Q: The target is a BioF2-like acetyltransferase domain-containing protein: MDKSYLQCVSWANHRDRLKEPITRIGNTANEPNLFKEIDKACSNEWAFLFVAPDGFVVLRPRSQMKHEYIQVCVASCHGGDAINRYLYHIIRLAKCGRASFIEFSTARKGFNKVAPAYGWRRFCVRDGLVVWRHFLEVCKA

The starting design is a 63-residue minibinder: MIDEREREFVFLFRRAIIYLQQVEKGVKDEKEILKIVKEELKEANERQEKKFGPSNIFEKYFK

The two are predicted to dock like this:
């Protein structure tokens, strides 16, 4: 079996170096409180930091309206398109946790063109960002 | 600030992370870990359905 190259790591050990890149991502997406919210969630162990040699992702298990899902709070990597670069590993984690879908929001123009190839479905617009969901296979057993 | 159902899910997700890390380190056989995780998640699902009612996300998003 292939090893996951996303490794769950301590938020406390990485938060100082991640503050600037997460703040930049938030400002680009008109989410000026992004780092503050991620810091709060990770410090309370509601969300989890994963790192790779070329980037990072923060995942937050959520339960809303009787649905369990994984929110991708932020993803960044060399070369861009981190959400799709790490998608296999995020799906593996979400399936193991029995989430029903993965969700993220983006201001990325043109994501509609790549979404079908990766299995993303548009859900809504929230605060100026398009919300995308990737539904997980239920009957794989 | 997060509710009880979400707290249970966070706990289960954390356990899933730990089990997959054990597989990646070669401490346990992946087939054995996946079997244990599937059974624990099935039991947790049944408990959540008893407490909170059924969760059928596919019907919501396909209707």

Where do they meet?

A: Binder helix 1 lays Phe9, Val10, Phe13 and Ile17 across a hydrophobic patch that includes the target's Phe48, Pro61, Ile70 and Leu93. Around it, binder Arg5, Glu6 and Arg14 form salt bridges. All structures and binding effects here are computed estimates, untested by experiment.

Q: Each trial mutates the best binder so far, the parent sequence. What happens with p.Glu6Asp and p.Lys42Val?

A: The pair is predicted to bind worse. Glu6, in helix 1, pairs with the target's Arg60 and Arg62 and hydrogen-bonds to its Ser63 backbone, while Lys42, in helix 2, only grazes target Arg98. The shorter aspartate may not reach its partners, but the variant has no reliable pose to confirm this.

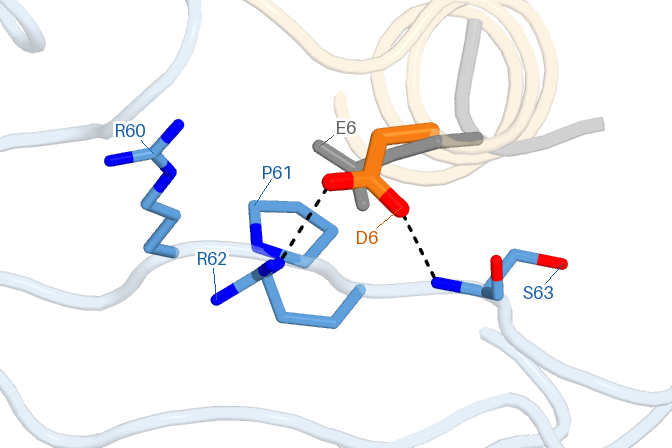
p.Glu6Asp, with the old side chain gray, the new one orange, and target residues Arg60 to Ser63 blue. In every panel, a dashed line is a polar contact in that particular model; the description keeps to bonds found in a majority of the models.

Q: And p.Glu6Trp with p.Phe9Gln?

A: The calculation strongly disfavors them, and the binder's placement becomes uncertain. Position 6 loses its charge, and a polar amide replaces the ring lying against target Pro61, Tyr69 and Ile70. Either could be costly.

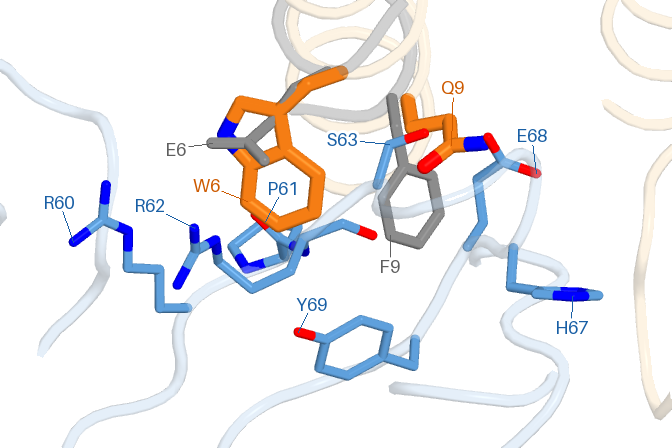
p.Glu6Trp and p.Phe9Gln overlaid on the parent's pose, near target Pro61, Arg62 and Tyr69.

Q: What about p.Gln21Glu and p.Glu59Lys?

A: This variant is superior by the score and becomes the parent sequence. Position 21, in helix 1, brushes target Cys8 before and after, and position 59, in helix 3, has no lasting contact. Some packing elsewhere is even lost, so the contacts leave the gain unexplained.

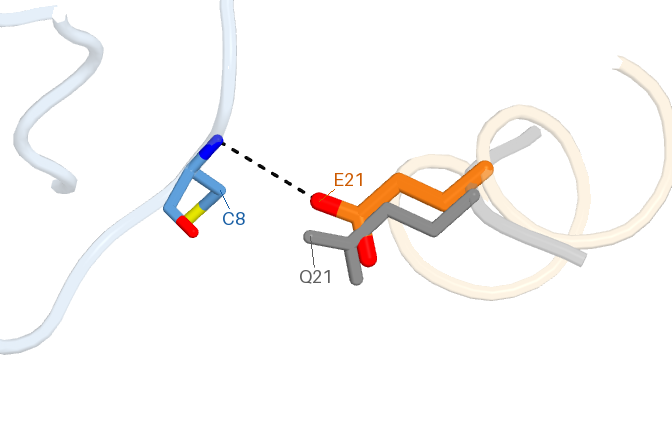
p.Gln21Glu beside target Cys8.

Q: How do p.Leu20Gln and p.Ile57Lys fare?

A: They are about level by the score and are not kept. In helix 1, Gln20 still touches target Leu93 and now hydrogen-bonds to target Arg92, which loses its salt bridge with binder Glu24. In helix 3, position 57 trades packing against target Glu68 for glancing contacts. Gains and losses may cancel.

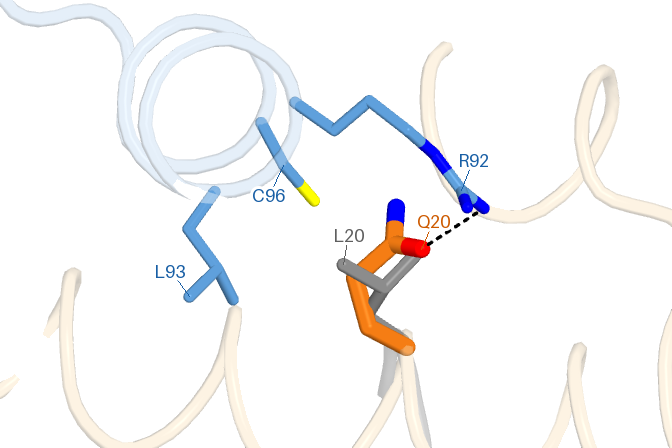
p.Leu20Gln with target Arg92, Leu93 and Cys96.

Q: What of p.Glu6Met with p.Ile17Leu?

A: Predicted binding is far worse, with no dependable pose. Methionine cannot form salt bridges with the target's arginines, and leucine reshapes a side chain that rests on target Cys8, Phe48 and Phe50. The two effects cannot be separated.

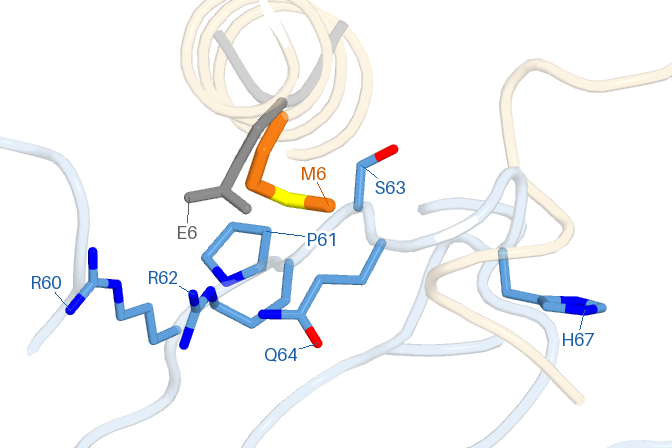
p.Glu6Met overlaid on the parent's pose, near target Arg60, Arg62 and Ser63.

Q: And p.Ile2Val, p.Val10Trp and p.Lys60Asn?

A: The set is far inferior by the score and cannot be placed confidently. Ile2, in the opening loop, touches target Trp46, while Lys60, in helix 3, has no steady partner. Val10 sits against target Phe48 and Pro61, where tryptophan is plausibly too bulky.

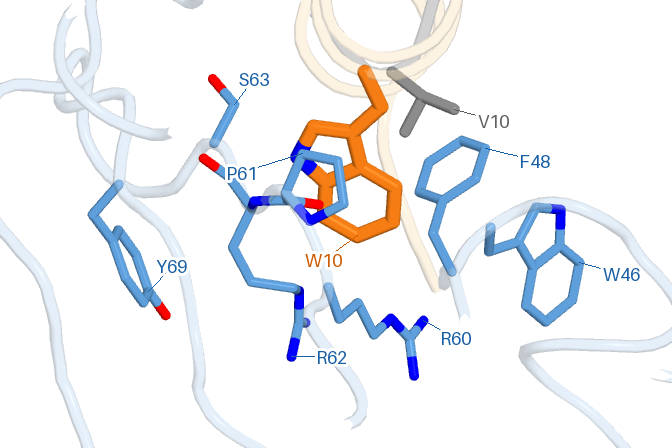
p.Val10Trp overlaid on the parent's pose, among target Trp46, Phe48 and Pro61.

Q: What do p.Glu6Gln and p.Lys60Arg do?

A: They are disfavored by the calculation. Gln6 hydrogen-bonds to the target backbone at Pro61 and Ser63 but gives up both salt bridges. Since position 60 still makes no stable contact, the missing charge is the likelier cause.

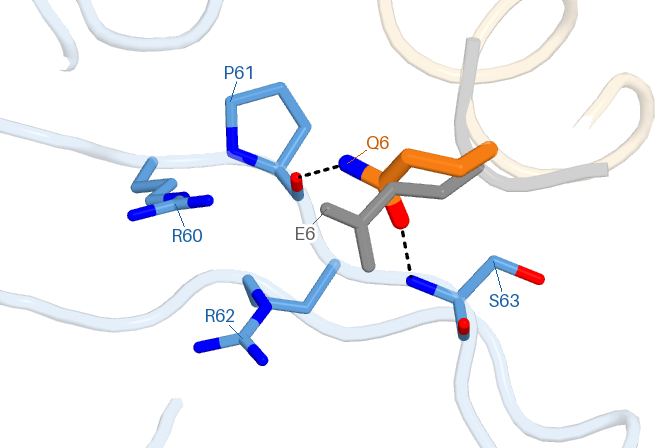
p.Glu6Gln beside target Arg60 to Ser63.

Q: How about p.Phe9Gln, p.Ala16Tyr and p.Tyr61Glu?

A: Together they are predicted to bind much worse, and no trustworthy pose emerges. Phe9 loses its ring, the small Ala16 facing target Cys96 becomes bulky, and helix 3 loses the tyrosine resting on target Arg98. Both trials with Gln9 fall sharply, though neither isolates it.

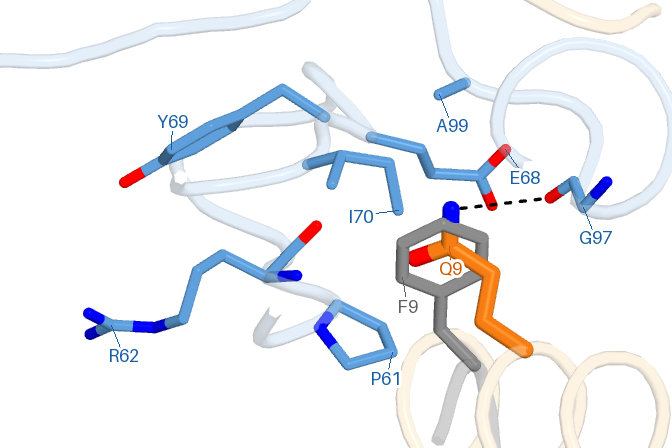
p.Phe9Gln among target Pro61, Tyr69, Ile70 and Ala99.

Q: And p.Ile2Arg with p.Phe13Asp?

A: This pair is heavily disfavored by the calculation, leaving the pose unresolved. In the parent, Phe13 nestles among target Phe48, Leu59, Pro61, Ile70 and Leu93. Burying a carboxylate there would probably be expensive, although replacing Ile2 beside target Trp46 may contribute.

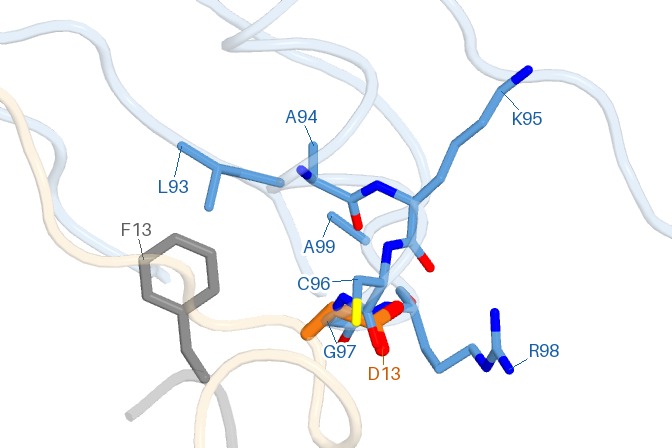
p.Phe13Asp overlaid on the parent's pose, near target Leu93 to Ala99.

Q: What comes of p.Glu6Ile and p.Lys51Arg?

A: They are predicted to bind far better, and both enter the parent sequence. Ile6 retains only packing against target Arg62. In helix 2, however, Arg51 forms a salt bridge with target Glu45, whereas lysine had no steady contact. The binder shifts, and its Arg47 also pairs with that glutamate. These new bridges may outweigh those lost.

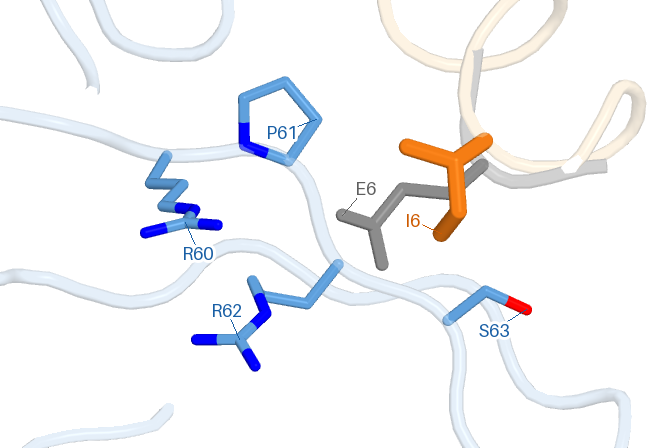
p.Glu6Ile beside target Arg60 to Ser63.

Q: What about p.Ala16Phe and p.Leu20Ile?

A: The result is inferior by the score. Phe16 reaches target Leu93 as well as Cys96, but position 20 loses both, and binder Ile17 also parts from target Leu93. The larger ring may displace its helix 1 neighbors, or isoleucine may fit less well.

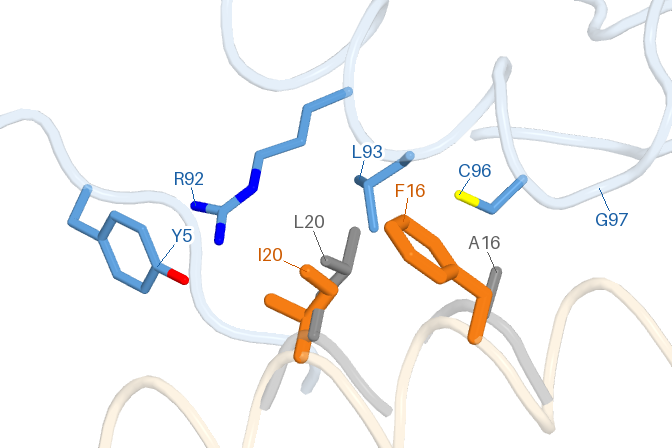
p.Ala16Phe and p.Leu20Ile with target Arg92, Leu93 and Cys96.

Q: And p.Arg5Gln, p.Val10Ile and p.Arg51Lys?

A: The calculation disfavors them by a wide margin. The pose moves, and position 5 loses its salt bridge to target Glu68 and hydrogen bonds to target Ser63 and Lys66. Lys51 exchanges the bridge to target Glu45 for a hydrogen bond to the target's Ser43 backbone. Ile10 adds contact with target Trp46, apparently without making up for those losses.

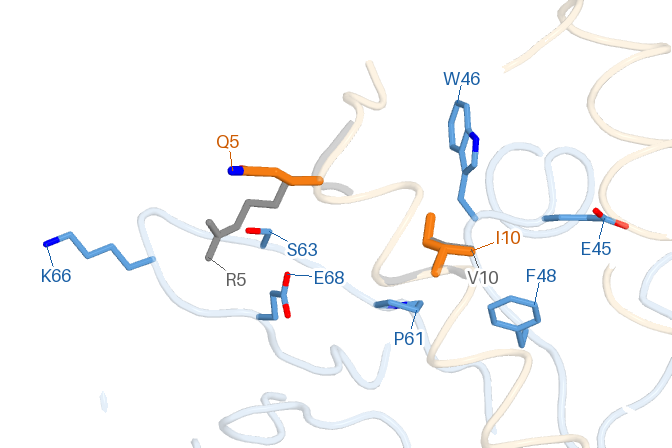
p.Val10Ile and p.Arg5Gln with target Trp46, Phe48, Ser63 and Glu68.

Q: How do p.Met1Gln, p.Val23Ile and p.Arg51Pro fare?

A: They are predicted to bind far worse. Terminal position 1 stays unengaged, and Ile23, in helix 1, just skims target Arg92. Pro51 drops the bridge to target Glu45, and neighboring binder Phe52 leaves target Asn44 and Trp46. Proline, lacking a backbone amide hydrogen, may also distort helix 2.

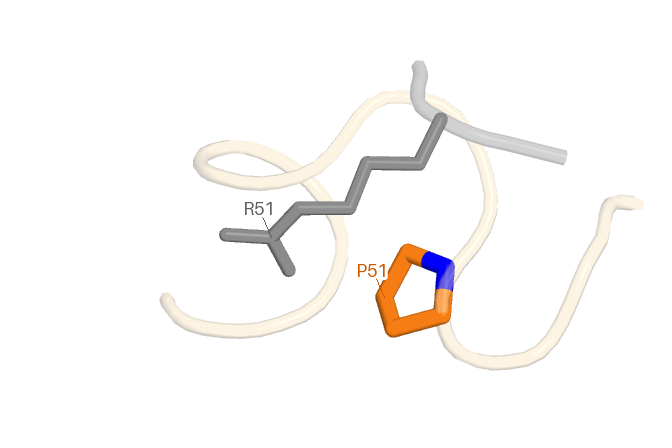
p.Arg51Pro, with the old binder overlaid on the new pose.

Q: What of p.Phe13Tyr with p.Arg51Lys?

A: By the score it is greatly inferior, and its placement is unreliable. Tyrosine brings a hydroxyl to a position facing the target's hydrophobic patch, while lysine has not bridged to target Glu45 in earlier models. Both could contribute.

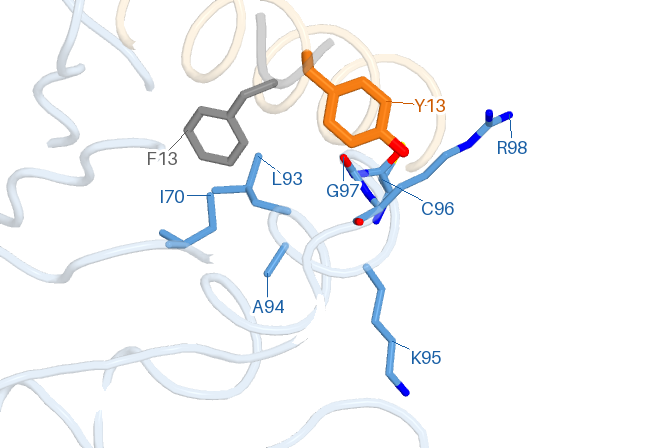
p.Phe13Tyr overlaid on the parent's pose, near target Ile70, Leu93 and Cys96.

Q: And p.Ile6Glu, p.Val23Ile and p.Lys35Arg?

A: The calculation favors this trio, which joins the parent sequence. Glu6 recovers its salt bridge to target Arg62 and hydrogen bond to the target's Ser63 backbone, and binder Arg51 gains a hydrogen bond to the target's Ser43 backbone. Neither position 23 nor position 35, in helix 2, holds a steady contact, so the glutamate is the likeliest contributor.

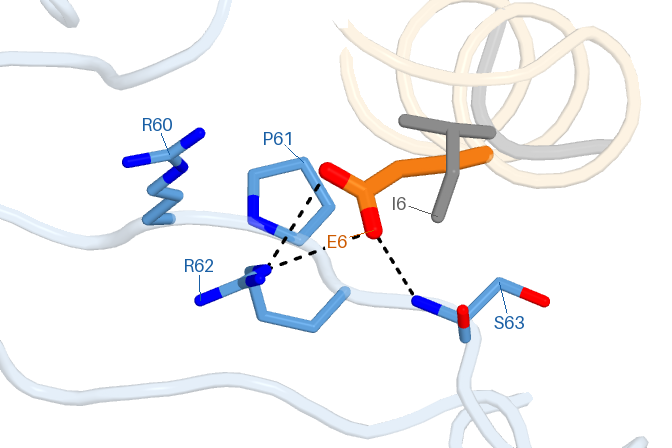
p.Ile6Glu beside target Arg60 to Ser63.

Q: What happens with p.Arg14Met and p.Gln48His?

A: Binding is predicted to be worse. Met14 still lies against target Phe48 but cannot pair with target Glu45. In helix 2, His48 touches that glutamate instead of hydrogen-bonding to the target's Asn44 backbone, and Arg51 loses its bond to target Ser43. Packing seems a poor substitute for these polar links.

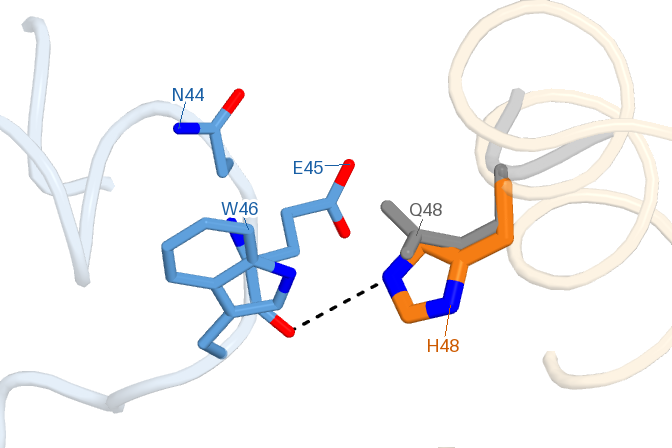
p.Gln48His with target Asn44, Glu45 and Trp46.

Q: How about p.Asp3Ser and p.Gln22Leu?

A: Predicted binding is essentially unchanged, and the parent sequence stays. Neither position 3, in the opening loop, nor position 22, in helix 1, consistently touches the target before or after.

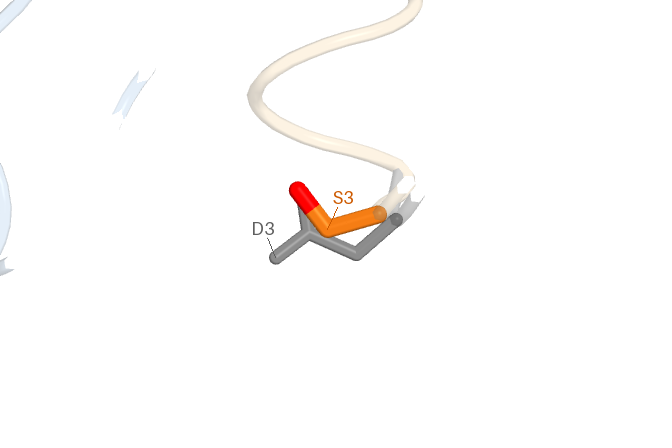
p.Asp3Ser in close-up.

Q: Which design is best overall?

A: The one carrying p.Gln21Glu, p.Val23Ile, p.Lys35Arg, p.Lys51Arg and p.Glu59Lys. It is predicted to bind far better than the start, with a confidently modeled interface: MIDEREREFVFLFRRAIIYLEQIEKGVKDEKEILRIVKEELKEANERQEKRFGPSNIFKKYFK

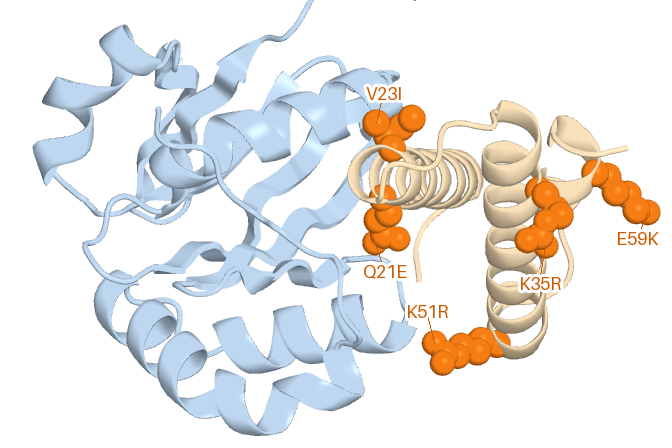
The final complex, with the target pale blue, the binder pale orange, and side chains that differ from the start as orange spheres.

Q: So what does this target want from a binder?

A: The predictions favor a fitted hydrophobic center with complementary charges around it, though every trial combines mutations, so individual roles are inferred. The center uses phenylalanines at binder positions 9 and 13, compact Val10 and Ala16, and aliphatic Ile17 and Leu20, covering target Phe48, Pro61, Ile70, Leu93 and Cys96. Binder Ile2 and Phe52 rest on target Trp46.

At the rim, they favor Arg5 opposite target Glu68, Glu6 opposite target Arg62, and arginines at 14, 47 and 51 near target Glu45. In the final model, binder Arg14 and Arg47 make the salt bridges there, while Gln48 and Arg51 hydrogen-bond to the adjacent target backbone. Isoleucine at 6 is tolerated alongside Arg51, but glutamate appears preferable.

The predictions argue against polar replacements at 9 or 13, large rings at 10 or 16, neutral residues at 5 or 14, and lysine or proline at 51.